# Mutating a nanobody against a CoA-binding domain protein

The target is a CoA-binding domain protein from Synergistota, and the 139 residues used here may be one domain of it. The site brings together its N-terminal helix, neighbouring strand residues and a helix near the C-terminus. Nothing here was made or assayed, so all structures and binding effects are predictions.

Target: MNMEEIIESYVCRPCKVAVIGASQKQDRPVFGVMEYLKGQNFDLYPVNPSIAGEEVLGFLCYSSLSEVPENVDVVCLFVSPRHQEPILEEIRKLPYKPVVWMQPGAENDEAERKLTEEGYTVVKGACIMMTHQVYCAGD

Starting nanobody (VHH): QVQLVESGGGLVQVGGSLRLSCVVSGSIRKNGIWGWYRQAPGKRREMVADIAPSLGTLYAGSVKGRFTISRDNAKKTSYLQMNNVKPEDTGVYYCRLGLFSSYWGQGTQVTVSS

Backbone model:
């Protein structure tokens, strides 16, 4: 899958996004990104064990990716590389392969390389909100 | 009109390096997606690498860690640095400028010999 197909299918078209490291705190970058994506009619699935069972921007927060009751199109990582190993293992256990999106601060070169070799589409070094603003908000 | 011209192809030994260049003439959209694609004999054309201003880089799994895409906006040029080449890297390499419409170069042959 090329970058244009990723943008058209997963960014400019509202889809189902698991948000790993979601937060209720308005000063966190993840909150602003979630708020933007909600305004663009994305279906969000916040994942954070610390606030599981609570809501973020009206979306129920799950304890883990495996608890999300639907297949998601994108797994968007906001957690730093040193905290990623549990979520990377959950992704590999899914019966399907979502796009793995590593937000700024969550870039993991080794994980990107391995997941790409395993047949995943991995986006690294880009903000999904800014990508939508550049490519999807009209030309 | 936008025109793309590749250069730098040729014969390279297994484990060697080669640098491909793609010069773009004409008006360039600032948010365009620059890419390198290749077509091996008897196979479909496949994405090798993409680069975009606000999205970074994307690589095919078969080349990740060995190939590097870059761009020089002042020279309107895209580069593909190919390191540690393998026989399966043999093919015609095409540069692309995309987003909604696609512009393609004529292609440059890369042949990896043992």
């Amino acid at each position: 899958m090329n970058m244009e197909e990723i943008i058209e299918s997963y960014v400019c078209r509202p889809c189902k996004v698991a948000v790993i490291g979601a937060s209720q705190k308005q000063d966190r970058p993840v909150f602003g990104v979630m708020e933007y994506l909600k305004g663009q009619n994305f279906d969000l699935y916040p994942v954070n064990p610390s606030i599981a069972g609570e809501e973020v921007l009206g979306f129920l927060c799950y304890s883990s990716l495996s608890e999300v009751p639907e297949n998601v199109d994108v797994v968007c990582l906001f957690v730093s590389p040193r905290h990623q190993e549990p979520i990377l293992e959950e992704i590999r256990k899914l019966p399907y392969k979502p796009v793995v999106w590593m937000q700024p601060g969550a870039e993991n070169d080794e994980a990107e390389r391995k997941l790409t070799e395993e047949g995943y589409t991995v986006v690294k070094g880009a903000c999904i909100m800014m990508t939508h603003q550049v490519y999807c908000a009209g030309d | 009109q936008v025109q793309l011209v590749e250069s730098g192809g040729g014969l390279v030994q297994v484990g060697g390096s080669l640098r491909l260049s793609c010069v773009v003439s004409g008006s360039i959209r600032k948010n365009g997606i620059w890419g390198w694609y290749r077509q091996a004999p008897g196979k479909r054309r496949e994405m090798v690498a993409d680069i975009a201003p606000s999205l970074g880089t994307l690589y095919a799994g078969s080349v990740k860690g060995r190939f590097t895409i870059s761009r020089d906006n002042a020279k309107k040029t895209s580069y593909l640095q190919m390191n540690n080449v393998k026989p399966e890297d043999t093919g015609v390499y095409y540069c692309r400028l995309g987003l909604f419409s696609s512009y393609w170069g004529q292609g440059t042959q890369v042949t990896v010999s043992s």

Numbering is sequential along each chain, rather than by an antibody scheme. In the starting model, the binder's L55 lay against target M3, I7, W101, A126 and T131, while its R96 formed a salt bridge with target E4. Each design was built from and compared with the reference, meaning the best sequence up to that point. Mutations always refer to the binder.

## Design 1

With S54->A + F100->N, computed binding went up sharply. In CDR2, S54 had only grazed target A126, T131, V134 and Y135, whereas alanine settled against V134. Dropping the hydroxyl plausibly suited this largely nonpolar patch. In CDR3, position 100 kept its hydrogen bond to target E4, which uses the binder's backbone and needs no particular side chain. Neither mutation can be credited alone, and both went into the new reference.

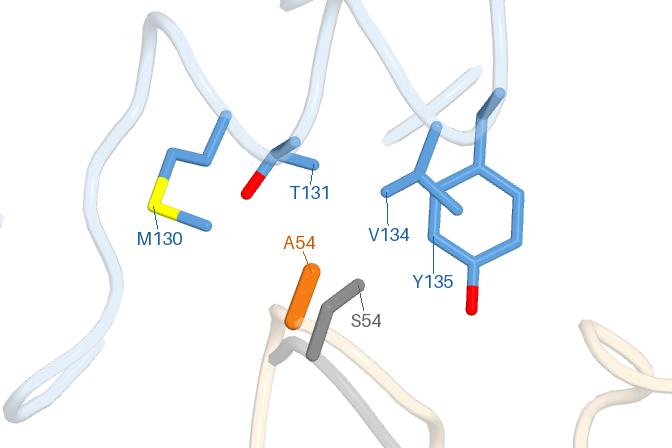
S54->A near target M130, T131, V134 and Y135, with the old side chain in gray, the new one in orange and target residues in blue. In every panel, a dashed line is a polar contact in that particular model; the text goes by what most predictions agree on, which may be fewer bonds.

## Design 2

I51->Y + L55->G + G98->E sent computed binding far down, and the complex could not be modelled reliably. Glycine removed the CDR2 side chain that had touched target M3, I7, W101, V123 and T131, a likely cost. Tyrosine also added bulk near target M3, and the CDR3 glutamate put a negative charge near target E4. The reference stayed.

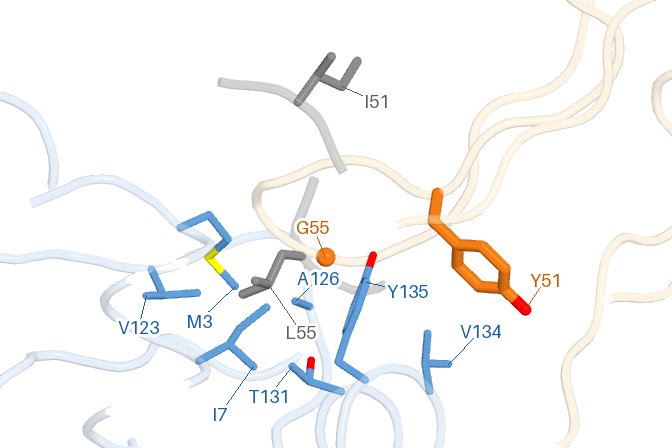
L55->G and I51->Y, with target M3, I7, V123 and T131 among the residues drawn.

## Design 3

Computed binding went down steeply for N31->M + L55->W + L58->Q, leaving no trustworthy pose. In the reference, CDR1's N31 touched and hydrogen-bonded to target Y135, and CDR2's L58 covered target N2, M3 and I6. Tryptophan may have been too large for the hydrophobic pocket around L55, or glutamine too polar to replace L58. The set was dropped.

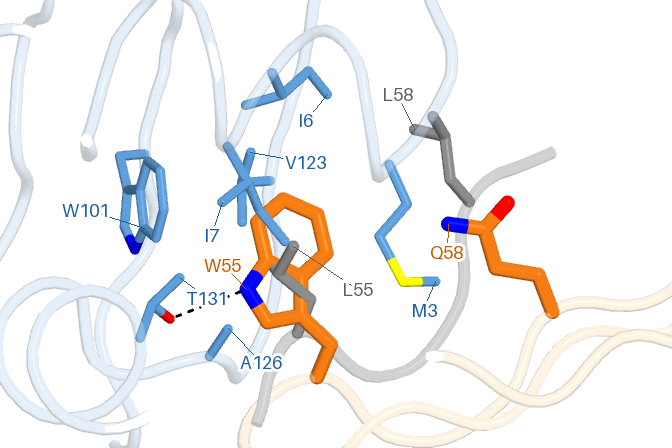
L55->W and L58->Q beside target M3, I6, I7 and W101.

## Design 4

After A54->F + N100->F, computed binding went down. The CDR2 phenylalanine reached target M130 as well as V134, and position 100 kept its backbone bond to target E4. The wider contact therefore brought no net gain, though the return of F100 could have masked a benefit. A54 and N100 remained in the reference.

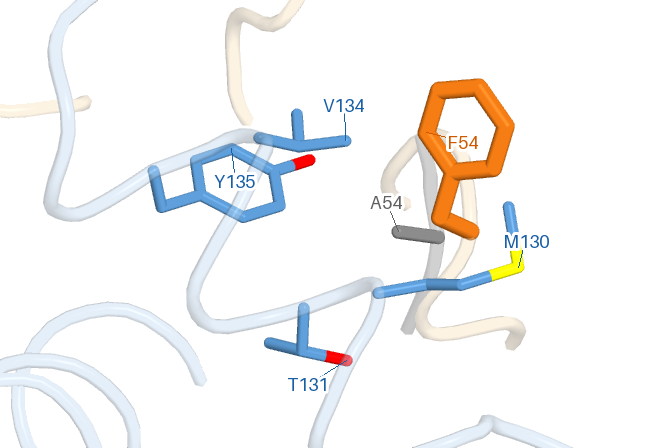
A54->F next to target M130, T131, V134 and Y135.

## Design 5

I28->V + L58->Y + N100->F took computed binding down a long way, with no dependable placement of the binder. I28, in CDR1, had no lasting contact with the target. L58 had fitted against target N2, M3 and I6, where a rigid tyrosine ring may have been awkward, but the other mutations could also have contributed. This combination was not kept.

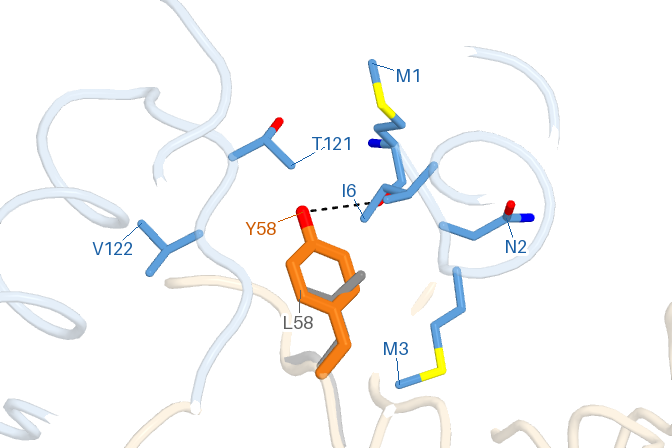
L58->Y alongside target M1, N2, M3 and I6.

## Design 6

For I51->L + N100->L, computed binding went down markedly. Position 51 lost its faint contact with target M3, while L100 retained the backbone bond to target E4. Elsewhere, binder N31 gained contact with target V134, but binder P53 lost its backbone hydrogen bond to target Y135. That suggests a less favorable seating of CDR2, and the reference was unchanged.

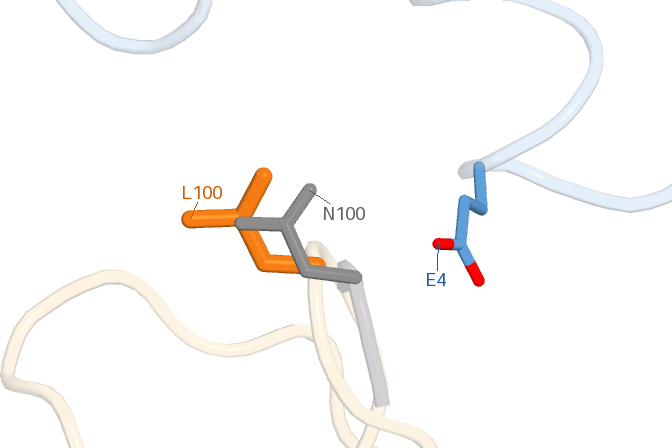
N100->L near target E4.

## Design 7

D50->S + L55->Q + N100->S made computed binding go down heavily, and the pose became uncertain. D50, in CDR2, had touched target M3 and hydrogen-bonded to its backbone, which a shorter serine may not reach. Glutamine at 55 offered a polar amide to a mostly hydrophobic pocket. Either could explain the loss, as might the change at 100, and all were discarded.

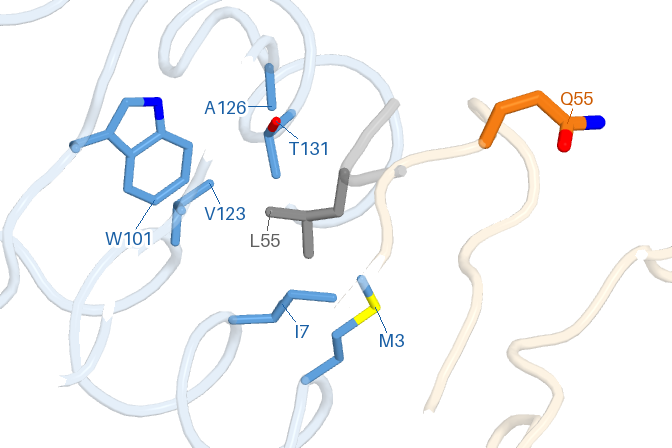
L55->Q laid onto the reference's pose, among target M3, I7, W101 and V123.

## Design 8

With P53->A alone, computed binding went far down. This CDR2 position kept its backbone bond to target Y135, but binder A54 left target V134, and L55 left target M3 and I7. Binder I33 and A52 gained contact with target Y135, and T57 formed a backbone-to-backbone bond with target K124, without making up the loss. Proline restricts the backbone, so it probably held the loop in a shape that seated its neighbours. P53 stayed.

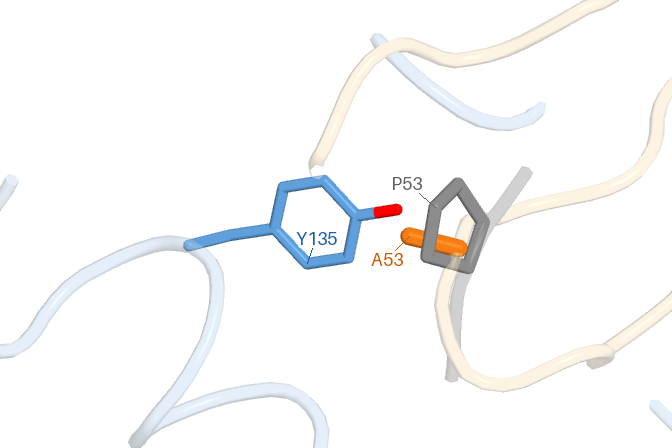
P53->A beside target Y135.

## Design 9

Computed binding went up with I28->V. Neither residue made a steady contact with the target, so the contacts do not explain the gain. The slightly smaller side chain may have influenced the shape of CDR1. V28 joined A54 and N100 in the reference.

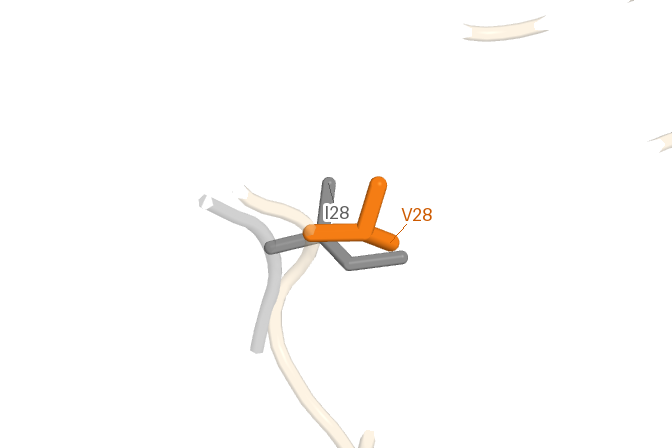
I28->V, with no target residue close enough to be drawn.

## Design 10

N31->F + A54->E + R96->F drove computed binding sharply down and gave no reliable complex. Replacing R96 in CDR3 removed the charge behind the salt bridge to target E4. Glutamate introduced a charge where A54 had met nonpolar target V134, and phenylalanine added bulk beside target Y135. The blame could not be divided, and the reference stood.

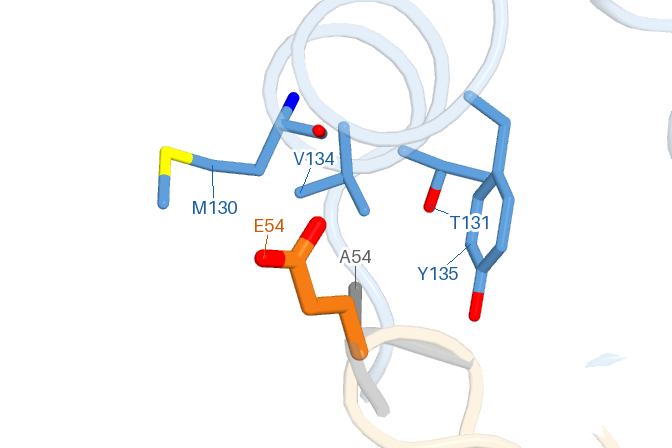
A54->E laid onto the reference's pose, near target M130, T131, V134 and Y135.

## Design 11

On making I51->Y + A52->L, computed binding went down by a wide margin, with the binder's position left in doubt. Both original CDR2 residues had only brushed target M3, and A52 also skimmed target Y135. Light contact need not mean spare room, and the larger side chains may have crowded the loop. Neither was retained.

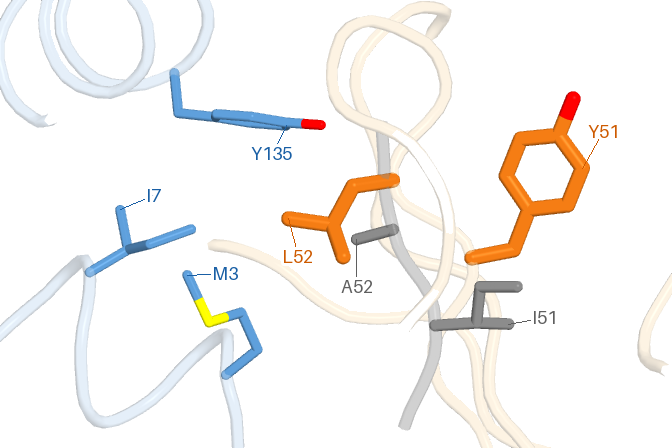
A52->L and I51->Y near target M3, I7 and Y135.

## Design 12

A54->S + N100->F brought computed binding a long way down. This undid the mutations of design 1, now with V28 present. Serine again made only glancing contact with target A126, V134 and Y135, while the backbone bond from position 100 to target E4 persisted. The result supported keeping A54 and N100 as a pair, without separating their effects.

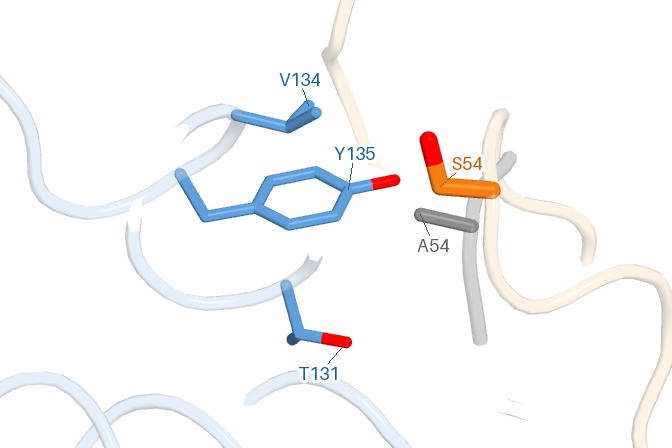
A54->S beside target T131, V134 and Y135.

## Design 13

With N31->L + G32->S + L55->F, computed binding went up. F55 kept the leucine's contacts with target M3, I7, W101 and T131 and added I6, V123 and A126, suggesting that the ring filled the pocket more completely. In CDR1, L31 gave up a backbone bond to target Y135 but lay against both V134 and Y135, a good chemical match for leucine. Position 32 still had no steady contact, and binder L99 gained one with target E4. All three mutations entered the reference, with their individual shares unknown.

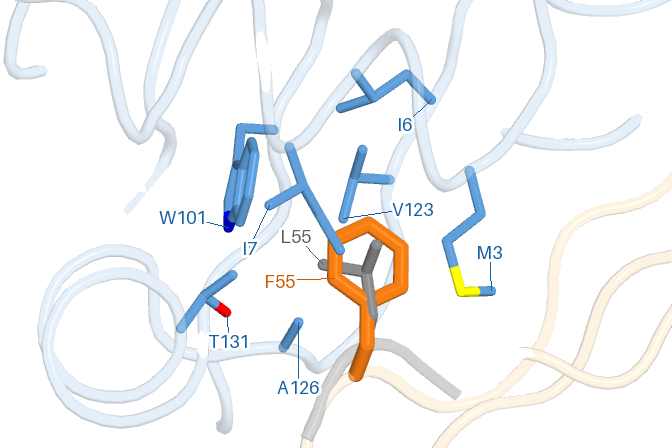
L55->F among target M3, I6, I7, W101, V123, A126 and T131.

## Design 14

Computed binding went down greatly for D50->N + I51->L, and no convincing pose emerged. D50 had bonded to the backbone of target M3, at the start of a helix, where a negative charge is often favorable. Neutral asparagine may have served less well, although I51->L had also been part of the loss in design 6. Both were left out.

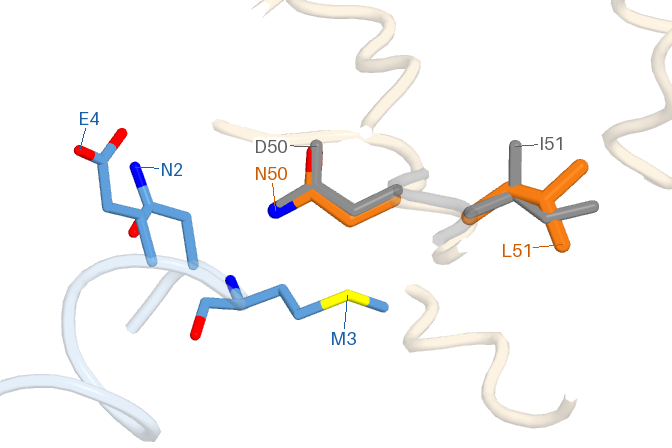
D50->N and I51->L laid onto the reference's pose, by target N2, M3 and E4.

## Design 15

I33->N + T57->E pushed computed binding far down, and the complex was too uncertain to interpret. CDR1's I33 had rested against target M3 and E4, so asparagine probably weakened the nonpolar cover over the methionine. Glutamate also added charge at a CDR2 position that had just grazed target M3. The reference was kept.

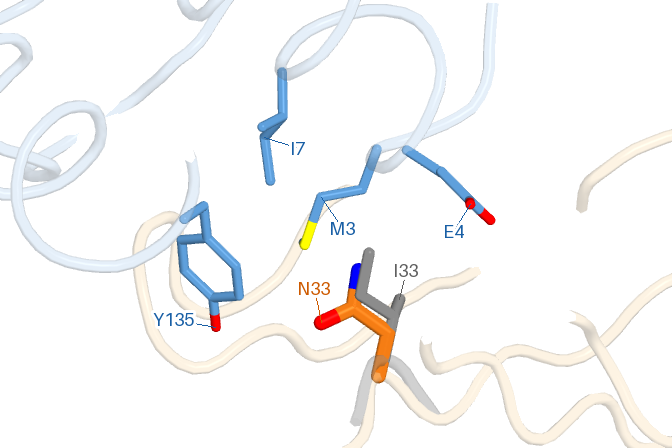
I33->N laid onto the reference's pose, near target M3, E4, I7 and Y135.

## Design 16

For A54->D + Y59->F, computed binding went down steeply. Position 54 moved from target V134 to A126, while CDR2 position 59 stayed peripheral, near target E112 and T116. Binder P53 lost its bond to target Y135, and F55 lost target M3 and I6. New interactions of binder L31 and I33 with target Y135, and T57 with target K124, did not compensate. The shift resembled design 8, perhaps because aspartate was poorly tolerated beside the valine. The pair was dropped.

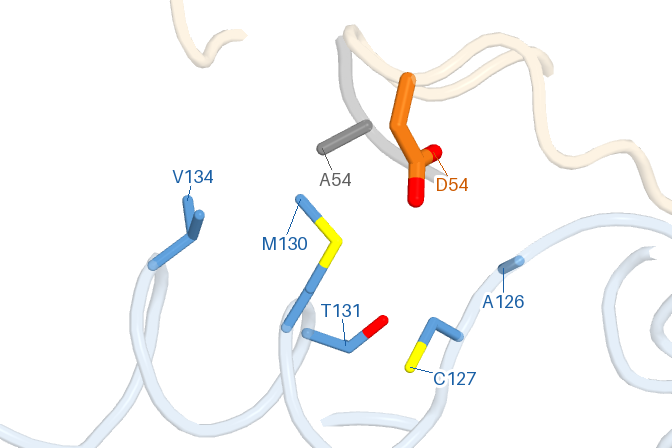
A54->D near target A126, C127, M130, T131 and V134.

## Design 17

T57->L on its own sent computed binding far down. Both side chains made only marginal contact with target M3, so the contacts leave this unexplained. Threonine's hydroxyl or branched shape may have supported CDR2. T57 was retained.

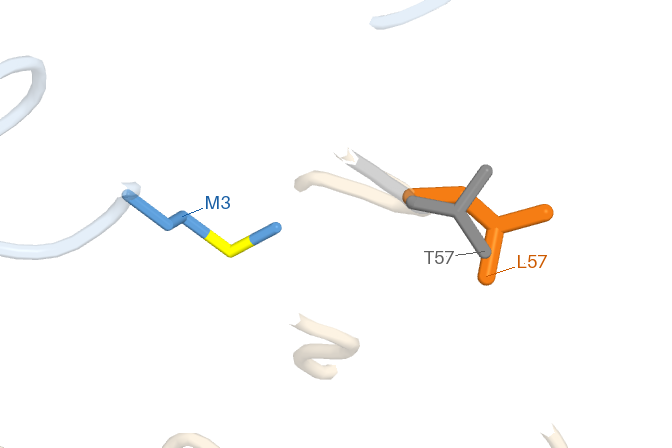
T57->L beside target M3.

## What this target wants from a binder

The best overall was design 13, carrying I28->V + N31->L + G32->S + S54->A + L55->F + F100->N. Its computed binding was far above the start's, with a confidently modelled interface.

Final nanobody: QVQLVESGGGLVQVGGSLRLSCVVSGSVRKLSIWGWYRQAPGKRREMVADIAPAFGTLYAGSVKGRFTISRDNAKKTSYLQMNNVKPEDTGVYYCRLGLNSSYWGQGTQVTVSS

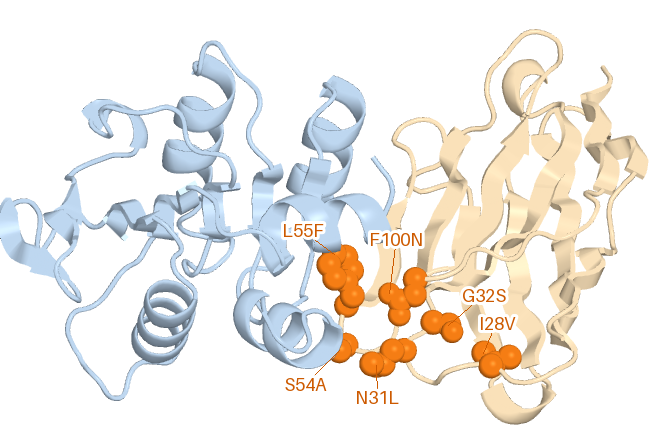
The whole final complex, with the target in pale blue, the binder in pale orange and side chains that differ from the start as orange spheres.

The predictions favor a hydrophobic core centred on binder position 55, with phenylalanine in the pocket formed by target M3, I6, I7, W101, V123, A126 and T131. Around it, nonpolar binder I33 and L58 cover target M3, while L31 and a small A54 meet target V134. They also favor binder P53, T57 and V28, possibly for their effects on loop shape.

The favored polar arrangement has binder D50 bonding to the backbone of target M3, and binder R96 and the backbones of L99 and N100 engaging target E4. Framework Y37 bonded to target N2 and framework K64 paired with target E112, but neither was varied.

The predictions argue against alanine at binder position 53 and leucine at 57. Less certainly, since these came in combinations, they disfavor glycine, glutamine or tryptophan at 55, polar or acidic residues at 54, extra bulk at 51 and 52, and replacing I33, D50, L58, R96 or N100.